# Antibody substitutions at the surface of a DUF1854 protein

The target is a DUF1854 domain-containing protein from an Armatimonadota bacterium. Its binding site combines strands with neighbouring loops and a helix.

Target sequence: MGVKDSTGLLKAFDPHRLRIWRDSFGDLQLETVEPDGERKRYERVYPSRAYPLTAPAEFISFFDPDDNFVGMLASLDDVDAATRRLLEEEFDRRYFVVRITAVQSLRVNAGIISWRVETDRGPRTFEVRDRDDIRTEPPARLIIKDVDGNRYEVPDHTRLDRVSRELLEQLL

Starting antibody Fv: VH: EVKLLESGGGLVQPGGSLKLSCAASGFTFSDDLMNWVRQAPGKGLEWIGEILQKSSTTNYTPSLKDKFIISRDNAKNTLYLQMIKVRSEDTALYYCVREIFQLFMLSSWGQGTLVTVSA VL: QAVVTQESALTTSPGETVTLTCRSSTGALMGSFFANWVQEKPDHLFTGLIGGNNNRLPGVPARFSGSLIGDKAALTITGAQTEDEAIYFCALETDSLYVFGGGTKLTVL

Predicted complex (target, then binder):
């Protein structure tokens, strides 16, 4: 699904009518003021470079969690330094999102949840401060933030092995 | 250098009307949201409302919705506040405030224009 | 509808770190508001400092920083200076509506 301007080209954001921020869960949020005065908010967007090798600061596309195209920034040079830094950090963080492939143990001690998991980057053990640092999104996606600020993803927790699903059921 | 200069304040009788102006310079006026904020004597700040960049879309503090009309003329780089059926509690300094949408920022403030409502 | 609460007064000394806080009476849902911090100096001289919780306006000294701490917005002055003596207002934005707090009088002795 593409959003197009009046000429049929993909929607390019006006930086003066665009705001981008990171919510307290670490997800990128985006809001626009449309020419008709309507405010639109897009939750949990992710940026992508159209030409990461030849023009890494040009044509930054944004997608929602279902991979629908939201809009495009023509250049990182068109936004304020704080916004540019946020987007560059998000590119770096996206490379460091660790995908959980199995949950081996969950232990609660004094409210802190200790996770031992298998991931696409090997085994990991981490601490989660409380259940507010676990976001569940339909249909079955999990995003987990540990006490050090690292992010972990389970794309669909219902597709995990039986032991993993049984362990997670106690938290969900 | 960003400058915001309010004018049009003065003495007005209860029930009267008054239109305040704010002349803007030093930035591209039409790129930014503009706001009105007031401060009654000895009181804190009260946000009145905002107007979006190139549209007539406005948002107001709900309790003030029917008392004020915010408008802008981008060709003249001017923000306006129409005050309707003023009352003594509307006595205040009225400030014009620039808002940079991208930065969530109430950035530049004018010096204020005083409205005094007295019989 | 919301009431925004700030400390009424704080006292610090030059070189000290001080933190001013700001919260909404409706309680904070994570990511539910954006904080602005504005400095008032005599007489009614207002200057924006911080927007969007942590975006510093260009030209504002780096000793000023904004953050979220729990359900509160915070303004931290790291290494306070005598010229930082002022009233500091926060304004919380939710859904294009701003509500100002009562202001914190900061004294630097």
């Amino acid at each position: 699904m593409g959003v197009k301007d009046s000429t049929g080209l993909l929607k390019a954001f006006d930086p003066h009518r665009l705001r981008i921020w990171r919510d307290s869960f670490g997800d990128l949020q985006l809001e626009t003021v449309e020419p008709d005065g309507e405010r639109k908010r897009y939750e949990r967007v992710y940026p992508s470079r159209a030409y990461p090798l030849t023009a890494p600061a040009e044509f930054i596309s944004f997608f929602d969690p279902d991979d629908n195209f939201v809009g495009m920034l023509a250049s990182l040079d068109d936004v304020d330094a704080a916004t540019r830094r946020l987007l560059e950090e998000e590119f770096d963080r996206r490379y460091f999102v660790v995908r959980i492939t199995a949950v081996q143990s969950l232990r609660v001690n004094a409210g802190i949840i200790s996770w031992r998991v298998e991931t696409d980057r090997g085994p990991r053990t981490f601490e989660v401060r409380d259940r507010d640092d676990i976001r569940t999104e339909p249909p079955a996606r999990l995003i987990i933030k540990d006490v050090d600020g690292n992010r972990y993803e389970v794309p669909d927790h219902t597709r995990l092995d039986r032991v993993s699903r049984e362990l997670l059921e106690q938290l969900l | 250098e960003v400058k915001l200069l309010e004018s049009g304040g003065g003495l007005v009788q209860p029930g009267g009307s008054l239109k305040l102006s704010c002349a803007a310079s030093g930035f591209t006026f039409s790129d930014d949201l503009m706001n009105w904020v007031r401060q009654a004597p000895g009181k804190g700040l009260e946000w009145i409302g905002e107007i979006l960049q190139k549209s007539s879309t406005t948002n107001y503090t709900p309790s003030l919705k029917d008392k004020f009309i915010i408008s802008r003329d981008n060709a003249k780089n001017t923000l306006y506040l129409q005050m309707i059926k003023v009352r003594s509690e509307d006595t205040a300094l009225y400030y014009c405030v620039r808002e940079i949408f991208q930065l969530f920022m109430l950035s530049s403030w004018g010096q204020g224009t005083l409205v005094t409502v007295s019989a | 509808q919301a009431v925004v609460t700030q400390e009424s007064a704080l006292t610090t000394s030059p070189g000290e770190t001080v933190t001013l806080t700001c919260r909404s009476s409706t309680g904070a849902l994570m990511g539910s508001f954006f904080a602005n911090w504005v400095q008032e100096k005599p007489d009614h001289l207002f200057t924006g400092l911080i927007g969007g919780n942590n975006n510093r306006l260009p030209g504002v000294p780096a000793r000023f920083s904004g953050s979220l701490i729990g359900d509160k917005a915070a303004l931290t002055i790291t290494g306070a200076q005598t010229e930082d003596e002022a009233i500091y207002f926060c304004a919380l934005e939710t859904d294009s509506l701003y509500v100002f707090g009562g202001g914190t009088k900061l004294t630097v002795l």

Numbering runs sequentially along each chain. Initially, heavy CDR-H3 lies across target R17 to W21 and reaches target D80, while heavy E50, heavy E99 and light E93 form salt bridges with target R19 or R39. All structures and outcomes here are model predictions, untested by experiment.

## 1. Heavy L52D, T57S and F101L

The predicted call on heavy L52D, T57S and F101L is greatly reduced binding. No reliable complex emerges. Heavy F101 had rested against target R17, L18, R19, E31, V33 and R39, and CDR-H2 residue L52 against target V33 and G37. Leucine may cover less surface than the phenyl ring, though no substitution is isolated.

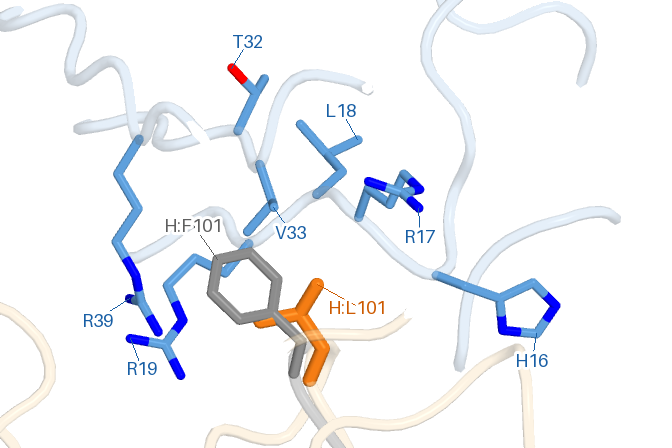
Heavy F101L is overlaid on the earlier pose near target R17, R19 and V33, with the old side chain gray, the new one orange and target residues blue. Each close-up shows one of several predicted models, with close polar atoms joined by dashes; the discussion ignores those that don't recur across predictions.

## 2. Heavy D31S and F101V, light M30Q

Once heavy D31S, heavy F101V and light M30Q are in the sequence, predicted affinity is far lower. The binding mode becomes uncertain. Heavy D31, in CDR-H1, had hydrogen-bonded to target H16, while light M30 was peripheral. Valine plausibly leaves much of heavy F101's space empty.

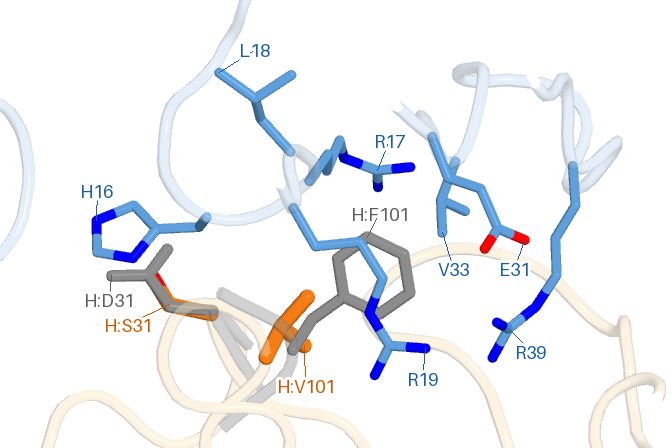
Heavy F101V and D31S are overlaid on the earlier pose near target H16, R19 and V33.

## 3. Heavy F101W, light N55V and E93L

With heavy F101W, light N55V and light E93L, predicted affinity is sharply diminished versus the running best. The antibody cannot be placed reliably. Leucine cannot reproduce the salt bridges from light E93, in CDR-L3, to target R19 and R39, and tryptophan may be too bulky.

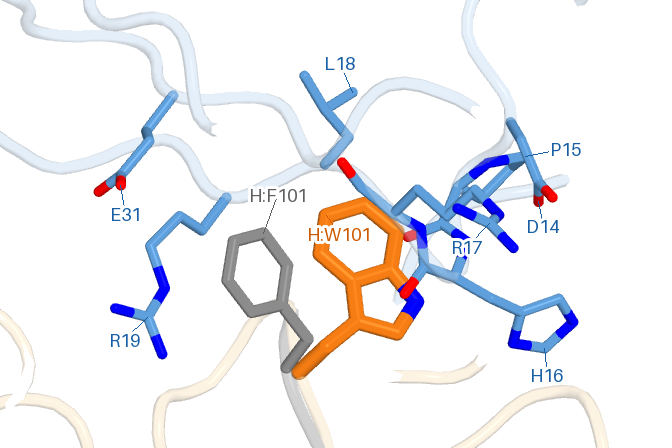
Heavy F101W is overlaid on the earlier pose near target R17, L18 and R19.

## 4. Heavy L52D, light S32D and P58L

Heavy L52D, light S32D and light P58L are predicted to enhance binding. Light position 32, in CDR-L1, previously made no lasting contact and now forms a salt bridge with target R41, a plausible source of the gain. Heavy D52 loosens the packing on target V33 and G37, heavy Q53 gains a hydrogen bond to target R17, and light L58 stays clear. This design becomes the running best, so L52D alone is unlikely to explain design 1.

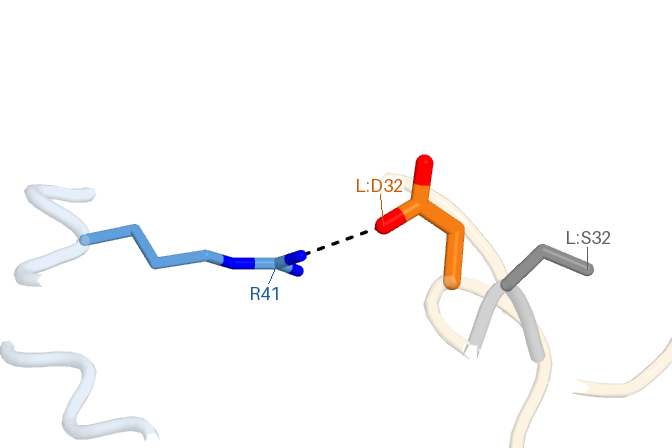
Light S32D is shown with target R41.

## 5. Heavy L33F and S55E

Once heavy L33F and S55E are added, predicted affinity is higher. Heavy F33, in CDR-H1, only grazes target V33 and R39, and position 55 makes no stable contact before or after. The benefit may be indirect: heavy D52 gains a salt bridge with target R17 and heavy E99 regains one with target R19, although CDR-H2 loses contacts at target P35 to G37. Both substitutions carry forward.

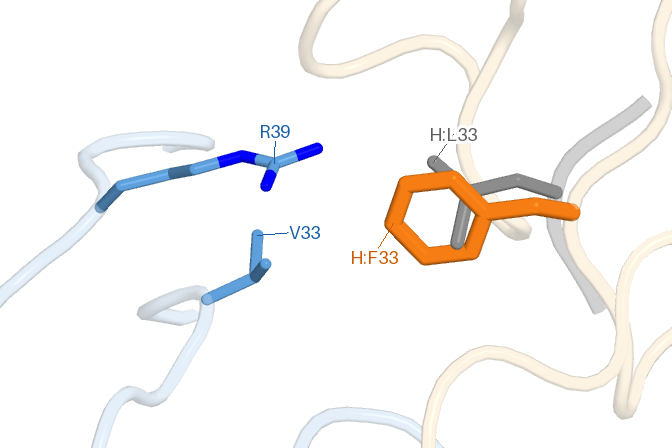
Heavy L33F is shown with target V33 and R39.

## 6. Heavy E50D and L103F, light F34Y

For heavy E50D, heavy L103F and light F34Y, predicted affinity falls far below the running best. The model finds no convincing arrangement. The shorter aspartate may not reach heavy E50's partner, target R39. The other substitutions enlarge side chains that lay against target D80 and W21, respectively.

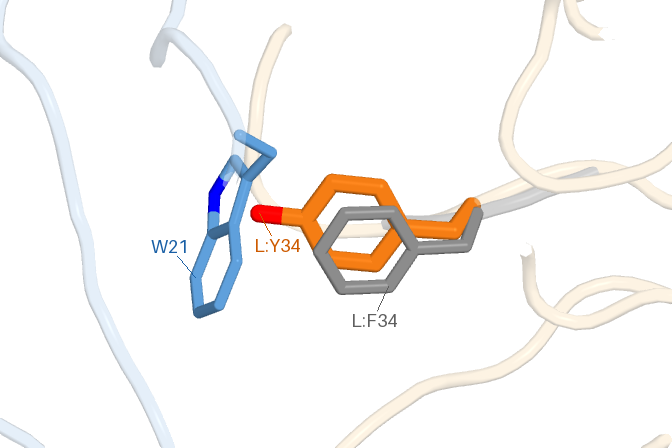
Light F34Y is overlaid on the earlier pose beside target W21.

## 7. Heavy D31N and Q102S

The predicted call on heavy D31N and Q102S is essentially unchanged binding. Heavy N31 still rests on target H16. Heavy Q102 had hydrogen-bonded to target T83 and the backbones of P15 and D80, whereas serine bonds only to D80, suggesting the wider network is dispensable. The running best stands.

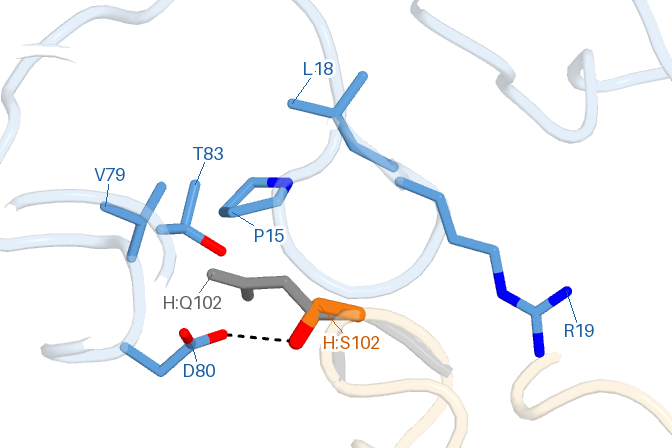
Heavy Q102S is shown with target P15, D80 and T83.

## 8. Heavy D31N, S56G, Q102S and F104P

Once heavy D31N, S56G, Q102S and F104P are present, predicted affinity is lower. Comparison with design 7 implicates the two additional substitutions. Heavy P104 keeps phenylalanine's contact with target R19 but loses W21, probably the larger cost, since glycine at heavy 56 gives up only glancing contacts.

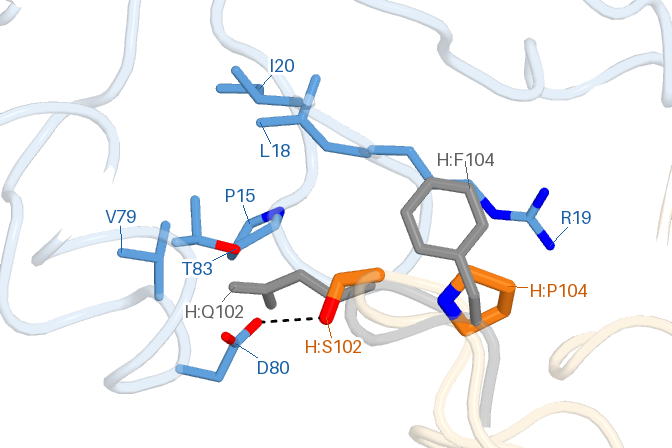
Heavy Q102S and F104P are shown with target R19, D80 and T83.

## 9. Heavy F33D and T57S, light N55W

With heavy F33D, heavy T57S and light N55W, predicted affinity is greatly diminished. No dependable complex is obtained. Heavy T57 had lain against target G37, while heavy F33 and light N55 only skirted the target. These modest contacts do not explain so large a loss.

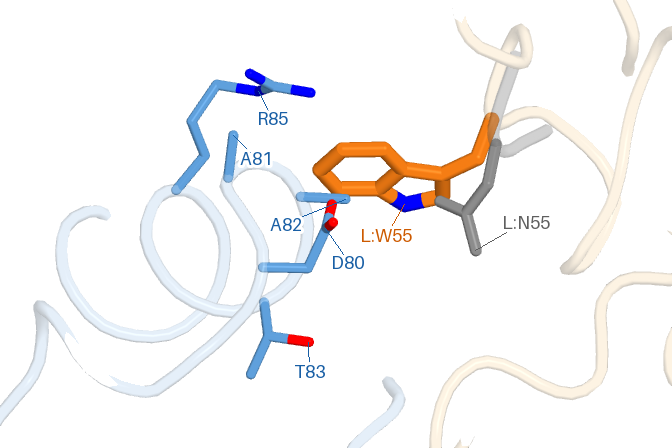
Light N55W is overlaid on the earlier pose near target D80, A82 and T83.

## 10. Heavy D52I, light F34S and E93Q

Heavy D52I, light F34S and light E93Q are predicted to reduce binding severely. Heavy I52 trades a salt bridge with target R17 for packing on G37, light Q93 loses the salt bridge with target R19, and light S34 no longer reaches target W21. Two lost charge pairs and a lost aromatic contact probably act together.

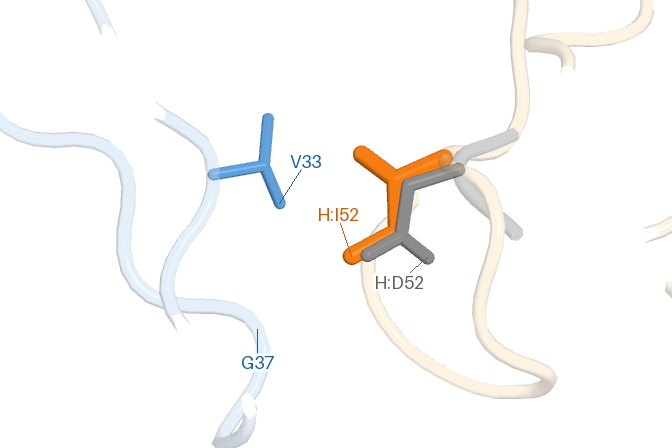
Heavy D52I is shown near target V33 and G37, with the old binder superposed on the new pose.

## 11. Heavy N59L and F101I, light N55Y

Once heavy N59L, heavy F101I and light N55Y are introduced, predicted affinity is much lower. Placement on the target is unresolved. Both asparagines were marginal contacts, so suspicion falls on losing the heavy F101 ring, whose flat face suits the neighbouring target arginines.

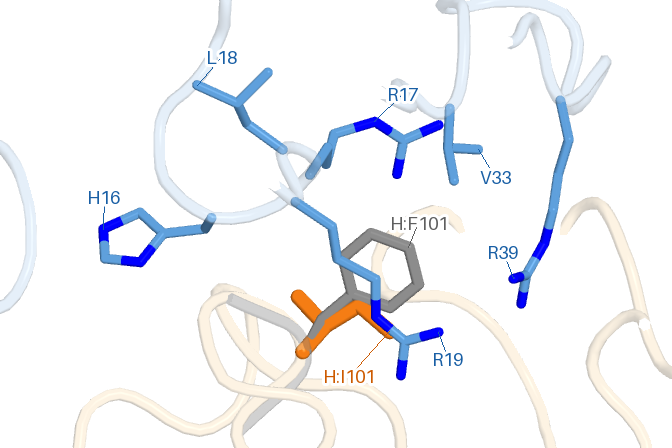
Heavy F101I is overlaid on the earlier pose near target R17, R19 and R39.

## 12. Heavy S56T and Q102L, light N55Y and Y98H

For heavy S56T and Q102L with light N55Y and Y98H, predicted affinity drops far below the running best. No trustworthy binding mode remains. Unlike glutamine or serine, a leucine side chain at heavy 102 cannot hydrogen-bond to target D80, which may contribute. The other three positions had only faint contacts.

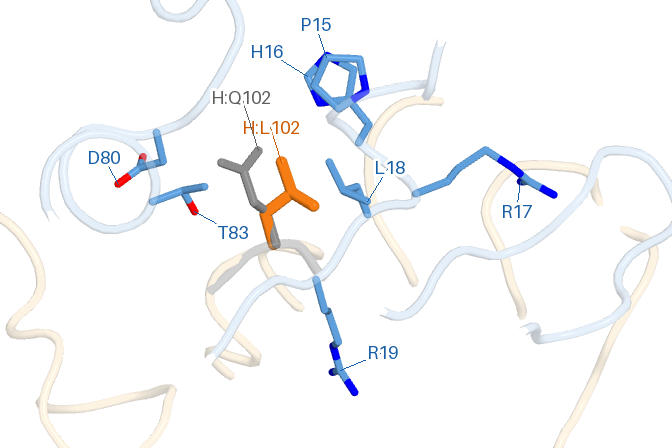
Heavy Q102L is overlaid on the earlier pose near target P15, D80 and T83.

## 13. Heavy K54E, light D32N

The predicted call on heavy K54E and light D32N is much weaker binding. In this comparison light D32 hydrogen-bonds to target W21 and lies near the like-charged D23, whereas neutral asparagine simply rests on target R41. Heavy position 54 grazes target R17 either way. Losing charge attraction to R41 may matter, but the contacts leave the size of the drop unexplained.

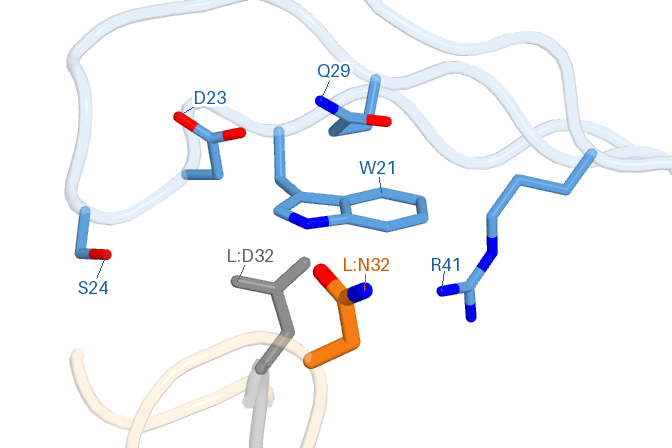
Light D32N is shown with target W21, D23 and R41.

## 14. Heavy S56L and F104Y

Once heavy S56L and F104Y are in place, predicted affinity is far lower. The complex is poorly defined. A hydroxyl may fit badly where heavy F104 met target R19 and W21, or leucine may crowd the target's P35 to G37 loop.

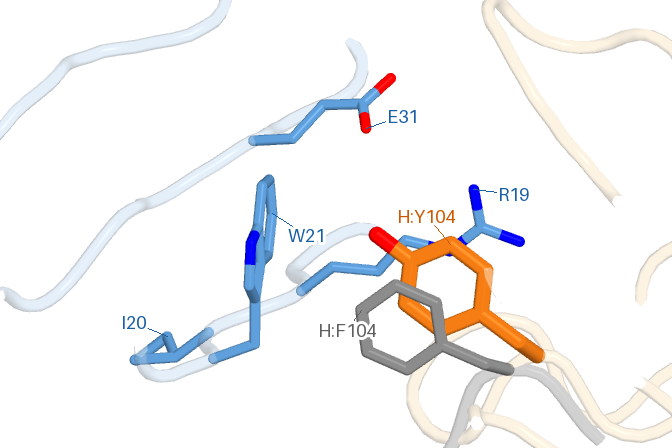
Heavy F104Y is shown with target R19, W21 and E31.

## 15. Heavy D31K, Q53N and Q102S, light L57N

With heavy D31K, Q53N and Q102S plus light L57N, predicted affinity is improved over the running best. Heavy K31 still rests on target H16. Heavy N53 keeps its hydrogen bond to target R17 but loses that to the H16 backbone, heavy S102 bonds only to target D80, and light N57 stays clear. No new contact accounts for the gain. All four carry forward.

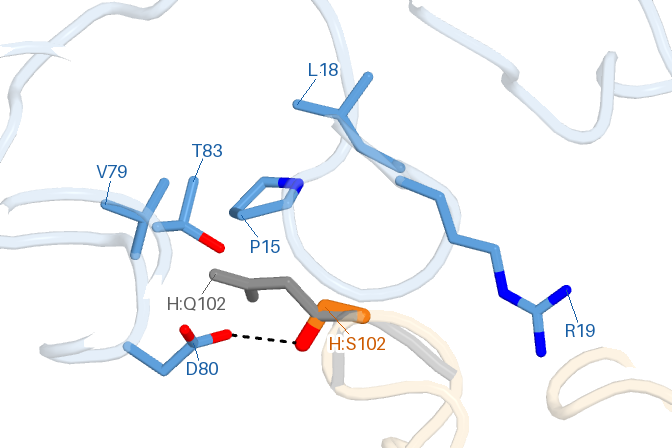
Heavy Q102S is shown with target P15, V79, D80 and T83.

## 16. Heavy T57V, F101I and L103R

Heavy T57V, F101I and L103R are predicted to reduce binding. Heavy R103 adds a salt bridge with target D80, and heavy V57 settles against target G37. Heavy I101 keeps the backbone hydrogen bond to target R19 but loses packing on L18, V33 and R39, which apparently outweighs those additions.

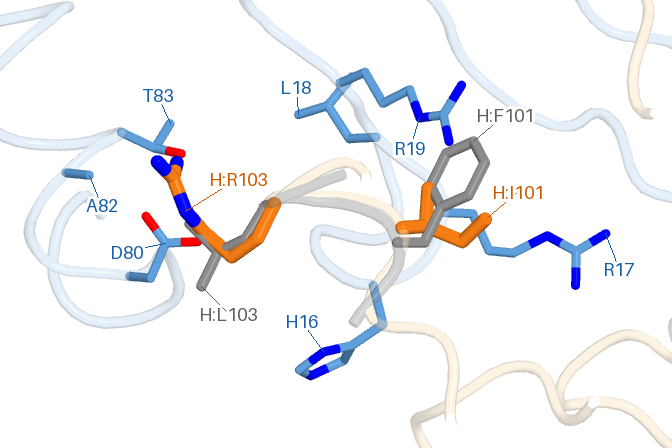
Heavy F101I and L103R are shown with target R17, R19 and D80.

## 17. Heavy T57D, light G31L, D32L and F34Y

Once heavy T57D and light G31L, D32L and F34Y are included, predicted affinity is far lower. Heavy D57 gains a salt bridge with target R39, and light Y34 a hydrogen bond to target W21. Light L32 loses the salt bridge with target R41, a likely cost, while light L31 makes no contact and may strain CDR-L1.

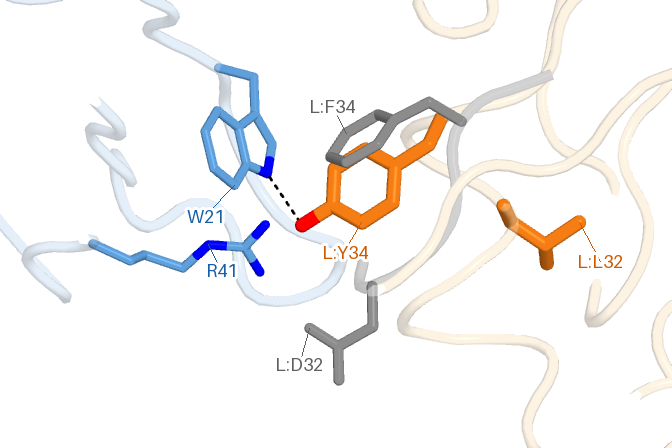
Light F34Y and D32L are shown with target W21 and R41.

## The best design and the target's preferences

Design 15 is the best overall, with a confidently modelled interface and predicted binding far better than the start. It carries heavy D31K, L33F, L52D, Q53N, S55E and Q102S, and light S32D, L57N and P58L.

Final sequence: VH: EVKLLESGGGLVQPGGSLKLSCAASGFTFSKDFMNWVRQAPGKGLEWIGEIDNKESTTNYTPSLKDKFIISRDNAKNTLYLQMIKVRSEDTALYYCVREIFSLFMLSSWGQGTLVTVSA VL: QAVVTQESALTTSPGETVTLTCRSSTGALMGDFFANWVQEKPDHLFTGLIGGNNNRNLGVPARFSGSLIGDKAALTITGAQTEDEAIYFCALETDSLYVFGGGTKLTVL

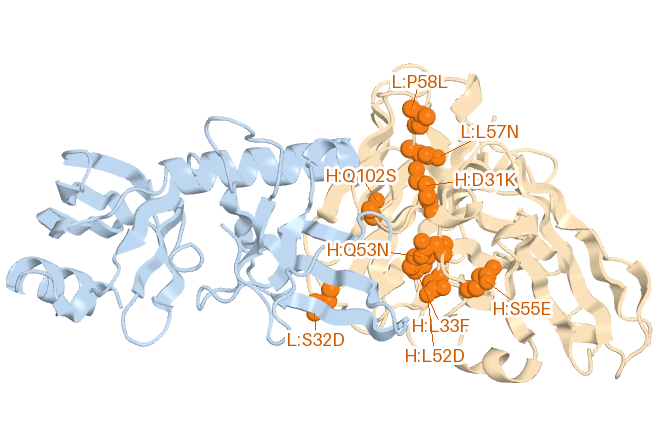
The final complex shows the target in pale blue, the binder in pale orange and side chains that differ from the start as orange spheres.

Because substitutions came in groups, individual preferences are inferred. The predictions favor acidic partners for the target's arginines: heavy D52 for R17, heavy E99 and light E93 for R19, heavy E50 for R39, and light D32 for R41. They also favor phenylalanine at heavy 101, spanning target R17, L18, R19, V33 and R39, and at heavy 104 and light 34, against target W21. Heavy 102 suits a polar side chain, with serine sufficient beside target D80, while heavy 31 accepts varied charge.

The changes to avoid are neutralizing or shortening those acids and replacing those three phenylalanines, even with other aromatics. Every design that does so has weaker predicted binding, including those that gain a salt bridge elsewhere.